# Substitutions in a minibinder against [ribosomal protein bS18]-alanine N-acetyltransferase

The target was [ribosomal protein bS18]-alanine N-acetyltransferase from Gammaproteobacteria.

Target sequence: MSLSIANNLIIPLTQHDLPAIMQIERRAYDFPWTEKVFEDCLGGDYLCRGLYEKGELRAYAVLSIAVGECHILNVCVAPEFQGRGVASGFLLSLLDIARERQAEIVFLEVRASNIAALALYSKMGFSEIGRRNGYYRNGESREDALVLSLPLLS

Starting binder sequence: MSEEEEAKRRVKEFIERFLRRHGLEDARISDDEVEAEEEREEDDDYVYYYFYVVVETPKPIIFPFPFPYPPDGGFNELTFRIRIRVKKR

Co-folded model of the target and the binder:
């Protein structure tokens, strides 16, 4: 039995959601996006989606969808809800949105060290299409950025 | 046209659309050919093919990013891993 509430709880986000987004973003990442970046995305030509349940934001994403391509620019599950299948379900819903918007391919970028995210994306069928050697700074060291893609051919 | 030839055609067209979207219509596909992997899957209605295609581009492909620092360099070499199904004839 699937709950129709879960499917109906993925909603467009607005500036009113910004405090909830920032509360999660700052807890979830060592190098979070700034509040200004989210303000610009929420006010721009991006699809900003969130999963609310029991009045609580549990996951959010920022997508850029144009002319056959979807770029997942940020996707985050609140730390307390990680490891419970929320990420998988949310990501599948984002892919459905991409298909509905006629995307033929989905892209995202991820730090090479983010093993949990890489495992999830691999299970979803993403694979490495490109790599930026030493792109991210981490103090005195550098870390590669992996660009992953998922062709949506059927 | 065989199912495999149809799969190859669709993959080539997909990559060509991708290159055109990025203003790279005359970019060369690595080795100029698209070859299906030998392993196949099928069900009652479809045959499933897997493709591994390397594309080299004359200028980098830069993906959108709203973060304040832009991605440097882009990518001159892209690797596509594509699973595609073709309806049985």
């Amino acid at each position: 039995m699937s709950l129709s509430i879960a499917n109906n709880l993925i909603i467009p986000l607005t500036q009113h959601d910004l405090p909830a987004i920032m509360q999660i973003e700052r807890r979830a990442y060592d190098f979070p996006w700034t509040e200004k970046v989210f303000e610009d995305c929420l006010g721009g030509d991006y699809l900003c989606r969130g999963l609310y349940e029991k009045g609580e934001l549990r996951a959010y994403a920022v997508l850029s969808i144009a002319v056959g391509e979807c770029h997942i620019l940020n996707v985050c599950v609140a730390p307390e809800f990680q490891g419970r299948g929320v990420a998988s379900g949310f990501l599948l819903s984002l892919l459905d949105i991409a298909r509905e918007r006629q995307a033929e391919i989905v892209f995202l970028e991820v730090r090479a060290s983010n093993i949990a995210a890489l495992a999830l994306y691999s299970k979803m069928g993403f694979s490495e299409i490109g790599r930026r050697n030493g792109y991210y700074r981490n103090g005195e060291s550098r870390e590669d950025a992996l660009v992953l893609s998922l062709p949506l051919l059927s | 046209m065989s199912e495999e030839e149809e799969a190859k055609r669709r993959v080539k067209e997909f990559i060509e659309r991708f290159l055109r979207r990025h203003g790279l219509e005359d970019a060369r596909i690595s080795d100029d050919e698209v070859e299906a992997e030998e392993e196949r899957e099928e069900d009652d209605d479809y045959v499933y093919y897997y493709f591994y295609v390397v594309v080299e581009t004359p200028k980098p492909i830069i993906f959108p990013f709203p973060f304040p620092y832009p991605p440097d360099g882009g990518f001159n070499e892209l690797t596509f891993r594509i699973r595609i199904r073709v309806k049985k004839r």

All structures and effects on binding were computational predictions, not measurements.

## Trial 1: F14L and F18L

The F14L/F18L variant was predicted to engage the target far less strongly than the starting design, which remained the template. In the binder's first helix, Phe14 had packed against target Glu104, Ile105, Pro151 and Leu153, and Phe18 against target Glu69 and Phe107. The variant could not be placed reliably, suggesting that leucine, although hydrophobic, could not replace at least one ring.

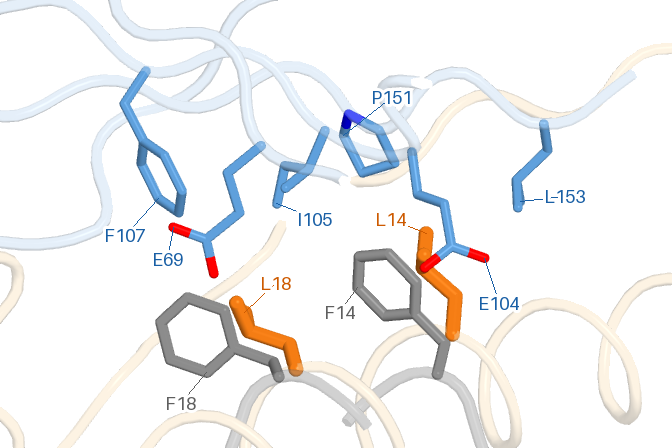
F14L and F18L (old side chains gray, new orange), with target residues including Ile105, Phe107 and Leu153 in blue. The close-ups each come from a single predicted structure, whose polar contacts are dashed; a bond that most other predictions lack is treated as absent in the text.

## Trial 2: F14N and L78I

Once F14N and L78I were in the sequence, predicted affinity was far lower, with no dependable binding mode. Small, polar asparagine probably suited the largely hydrophobic site of binder Phe14 poorly. Altering Leu78, which lay on target Ile129 from the binder's fourth strand, may also have contributed.

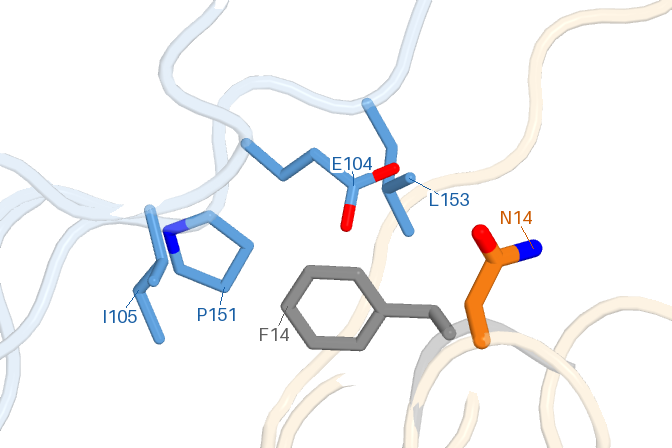
F14N overlaid on the template's pose, near target Glu104, Ile105, Pro151 and Leu153.

## Trial 3: R21V and P71N

In silico, the R21V/P71N variant's affinity declined relative to the template. Binder Arg21 had formed salt bridges with target Glu69 and Glu104 and a hydrogen bond to the Val67 backbone; short, uncharged valine kept none of these. In the binder's loop, Asn71 only grazed target Arg132, where proline had packed. Either loss could explain the decline.

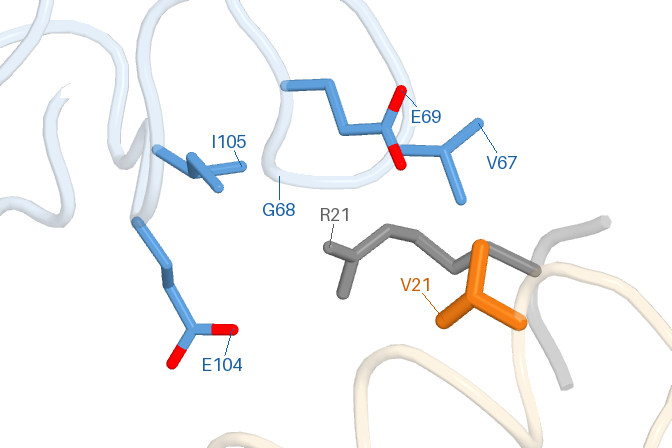
R21V beside target Val67, Glu69 and Glu104.

## Trial 4: R17Y and P68I

The R17Y/P68I variant was modelled as binding far more weakly than the template, and its placement was uncertain. Tyrosine removed the charge that paired binder Arg17 with target Glu104, while isoleucine replaced a conformationally restricted loop proline resting on target Val37. The effects could not be separated.

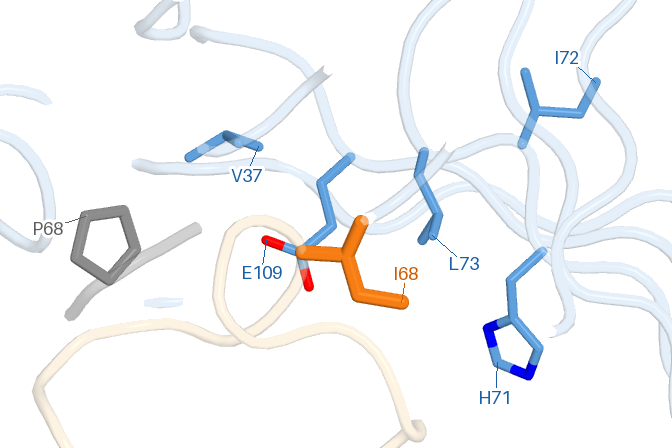
P68I superimposed on the template's pose, near target Val37, His71 and Leu73.

## Trial 5: F75Y, E77T and T79I

With F75Y, E77T and T79I, computed affinity was lower. Binder Tyr75 kept the packing against target Gly130, Gly130's neighbour Arg131, Arg132 and Val147, and added a hydrogen bond to Arg132. Binder Ile79 gained a backbone hydrogen bond with target Ile129, and Thr77 stayed peripheral. Packing lost elsewhere, against target Val37, Glu69 and Ser127, may have outweighed these gains.

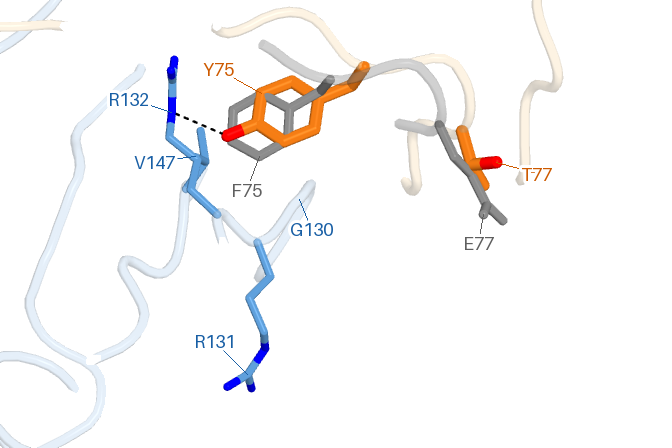
F75Y and E77T with target Gly130, Arg131, Arg132 and Val147.

## Trial 6: F14Y, F67L and F80L

The modelled affinity of the F14Y/F67L/F80L variant fell far below the template's, and no credible complex emerged. Binder Phe67 had only brushed target Val37, whereas Phe80 had packed against target Ile129. A poorly accommodated hydroxyl at position 14 or reduced bulk at position 80 might have been responsible.

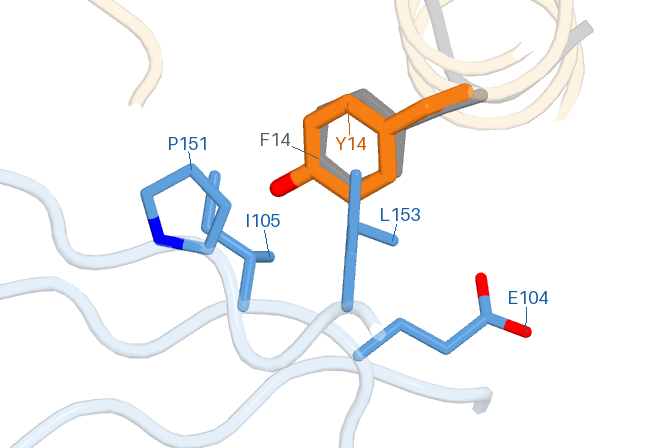
F14Y with target Glu104, Ile105, Pro151 and Leu153.

## Trial 7: F65P, I82V and R85P

The F65P/I82V/R85P variant was predicted to bind far more strongly and became the template. In the binder's fourth strand, Pro85 packed against target Leu153 and Ser154, where arginine had made little contact, and Val82 retained contact with target Pro151 and Leu153. Binder Pro65, like its predecessor, scarcely reached target Leu73, but nearby Phe63 gained packing against target Ile129. Proline may have favorably shaped the loop, although no substitution was tested alone.

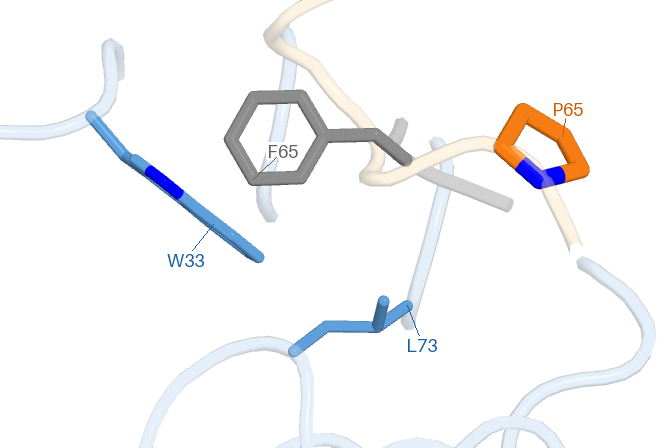
F65P near target Trp33 and Leu73.

## Trial 8: F18Q and R21Q

Once F18Q and R21Q were introduced, expected affinity was much lower, and the binder had no well-defined position. Glutamine offered neither the ring that binder Phe18 laid against target Phe107 nor the charge that Arg21 presented to target Glu69 and Glu104, plausibly weakening the helix's hold.

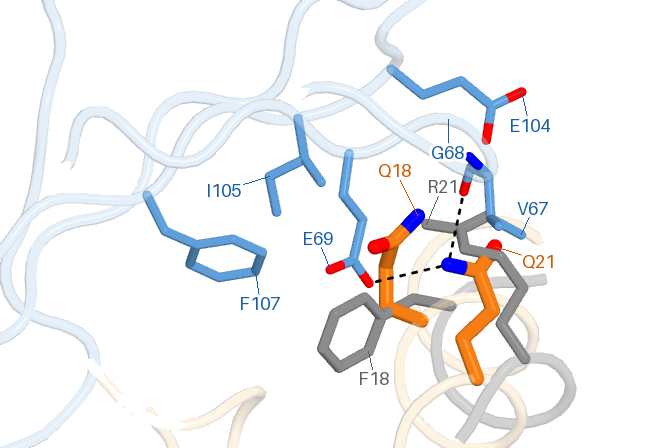
F18Q and R21Q with target Val67, Glu69, Glu104 and Phe107.

## Trial 9: F14R and R17L

In silico, the F14R/R17L variant's affinity dropped steeply, leaving no trustworthy pose. The substitutions put a charge at a largely hydrophobic site and a hydrophobic residue where the binder had formed a salt bridge with target Glu104. Either mismatch could have been decisive.

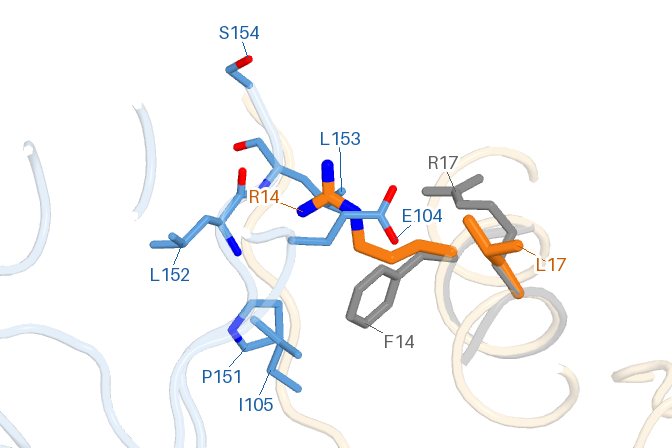
F14R and R17L overlaid on the template's pose, near target Glu104, Ile105, Pro151 and Leu153.

## Trial 10: D72F and L78T

The D72F/L78T variant was predicted to engage the target about as strongly as the template and was not retained. Binder Phe72 packed against target Arg132 and Tyr135, whereas aspartate had merely skimmed Asn133, and binder Thr78 still met target Ile129. Contacts elsewhere shifted, including lost packing of binder Arg21 and His22 against target Glu69, so gains and losses may have cancelled.

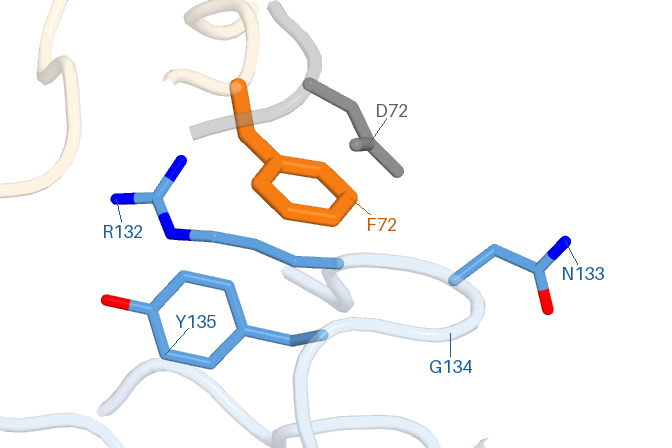
D72F beside target Arg132, Asn133 and Tyr135.

## Trial 11: F63L and D72G

With F63L and D72G in place, predicted affinity was higher, and this variant became the template. Binder Leu63 kept contact with target Phe107 but not Ile129. The backbones of binder Leu63 and Gly73 gained hydrogen bonds to target Arg132. A smaller side chain and a flexible glycine may together have let the loop's main chain approach this arginine.

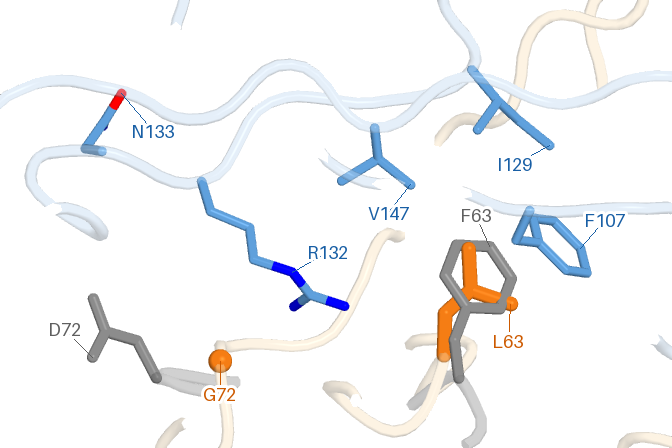
F63L and D72G with target Phe107, Ile129 and Arg132.

## Trial 12: F14L, P64Y and F80K

The computed affinity of the F14L/P64Y/F80K variant declined sharply, without a reliable complex. The binder again lost its Phe14 ring, and charged lysine replaced Phe80, which had covered target Ile105 and Ile129. Both changes plausibly disrupted hydrophobic packing. Bulky Tyr64 may also have crowded the loop near target His71.

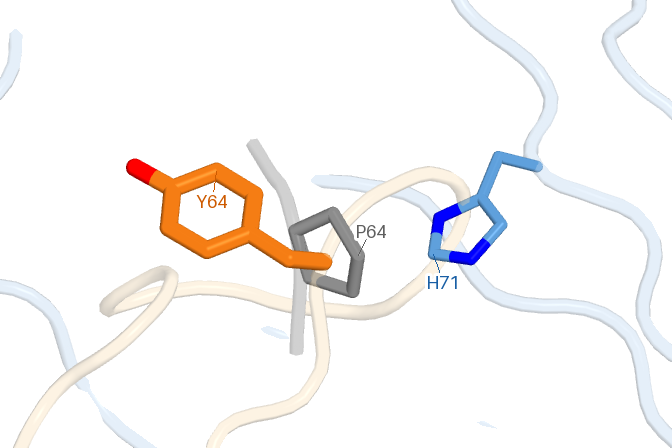
P64Y placed on the template's pose, beside target His71.

## Trial 13: P64G and F67E

The P64G/F67E variant was modelled as engaging the target more strongly and became the template. Binder Gly64 took over Leu63's backbone hydrogen bond to target Arg132. Binder Glu67 gave up the ring's packing against target Val37 and Cys41 but bonded to Tyr46 through its own backbone, so its charge had no evident role. The loop gained packing against target His71, Glu109 and Ile129, while binder Tyr69 left target Tyr135 and Tyr136, suggesting a rearrangement that fitted better overall.

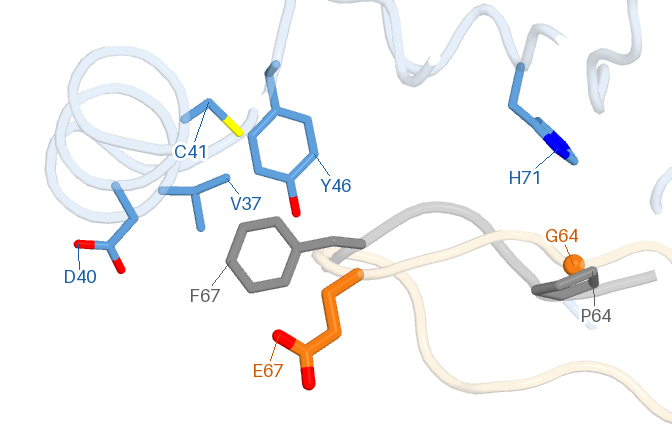
P64G and F67E near target Val37, Cys41, Tyr46 and His71.

## Trial 14: S2T, P68F and T79S

Once S2T, P68F and T79S were present, predicted affinity was essentially unchanged, and the template was kept. Binder position 2 made no lasting target contact. Binder Phe68 retained target Trp33 and Cys41, exchanged Val37 for Tyr46 and Leu73, and formed a backbone hydrogen bond to Tyr135. Binder Ser79 paired with the backbone of target Ile129. Loop packing lost against target Glu109 and Ile129 may have offset these additions.

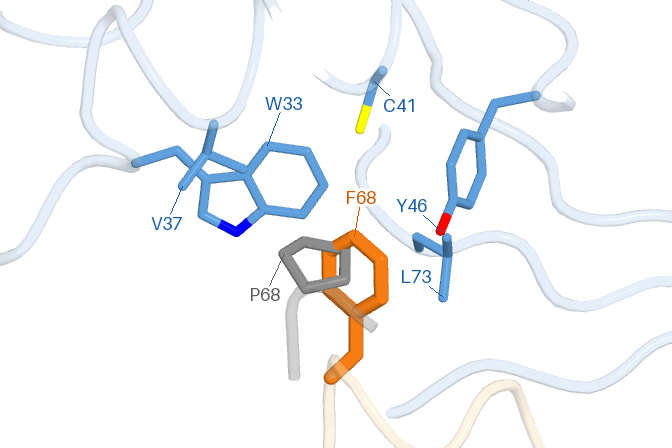
P68F with target Trp33, Val37, Cys41, Tyr46 and Leu73.

## Trial 15: L63F and P65F

In silico, the L63F/P65F variant's affinity fell far below the template's. Both substitutions restored starting residues. Binder Phe63 lost leucine's packing against target Phe107 and Ile129, and Gly64 lost its hydrogen bond to target Arg132. New contacts, including those of binder Phe65 with target Leu73 and Tyr135, did not compensate. The remodelled loop apparently accommodated the pair of rings poorly.

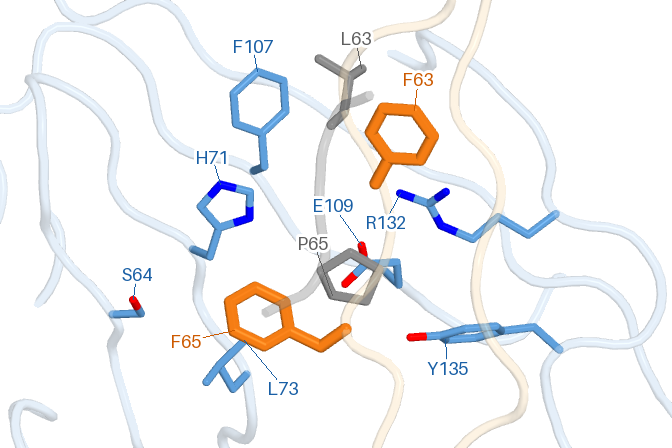
L63F and P65F with target His71, Leu73, Phe107, Arg132 and Tyr135.

## Trial 16: E56K and T79S

The E56K/T79S variant was expected to bind about as strongly as the template and was not carried forward. Position 56, in the binder's third strand, had no stable target contact with either charge. Binder Ser79, like threonine, only grazed target Glu128 and Ile129, consistent with the neutral outcome.

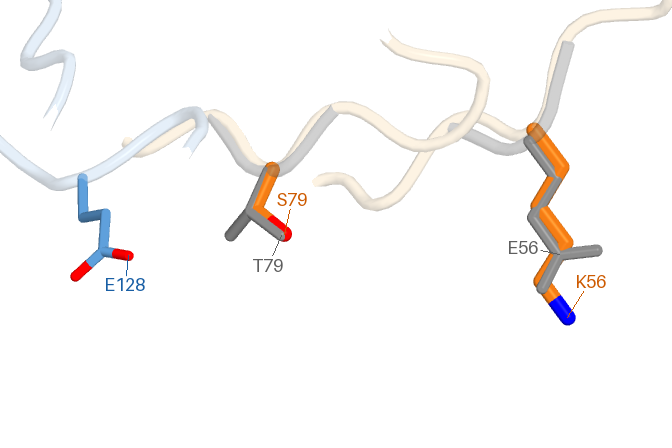
E56K and T79S, shown with target Glu128.

## Final design: F63L, P64G, F65P, F67E, D72G, I82V and R85P

The best design came from trial 13 and included the substitutions of trials 7 and 11. It was predicted to bind far better than the starting design, with a confidently modelled interface.

Final binder sequence: MSEEEEAKRRVKEFIERFLRRHGLEDARISDDEVEAEEEREEDDDYVYYYFYVVVETPKPIILGPPEPYPPGGGFNELTFRVRIPVKKR

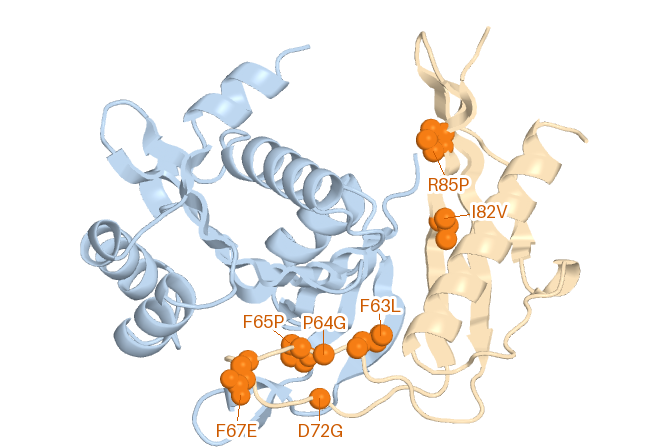
The final complex, with the target pale blue, the binder pale orange and side chains differing from the start as orange spheres.

In the binder's first helix, the predictions favored phenylalanine at 14 against target Ile105, Pro151 and Leu153, and at 18 against target Phe107, with arginines at 17 and 21 facing the acidic patch of target Glu69 and Glu104. Every variant altering these positions fared worse, although each carried several substitutions.

In the binder's loop, they favored leucine at 63, proline at 65 and glycines at 64 and 72, an arrangement that offered backbone hydrogen bonds to target Arg132, with Phe75 packed alongside. In the fourth strand, nonpolar Leu78 and Phe80 covered target Ile129, while Val82, Ile84 and Pro85 gathered around target Leu153.

The predictions argued against smaller or more polar replacements for the helix's phenylalanines, removing its interface arginines, and restoring both rings at binder positions 63 and 65. Added contacts brought no predicted benefit in several variants that also lost packing elsewhere.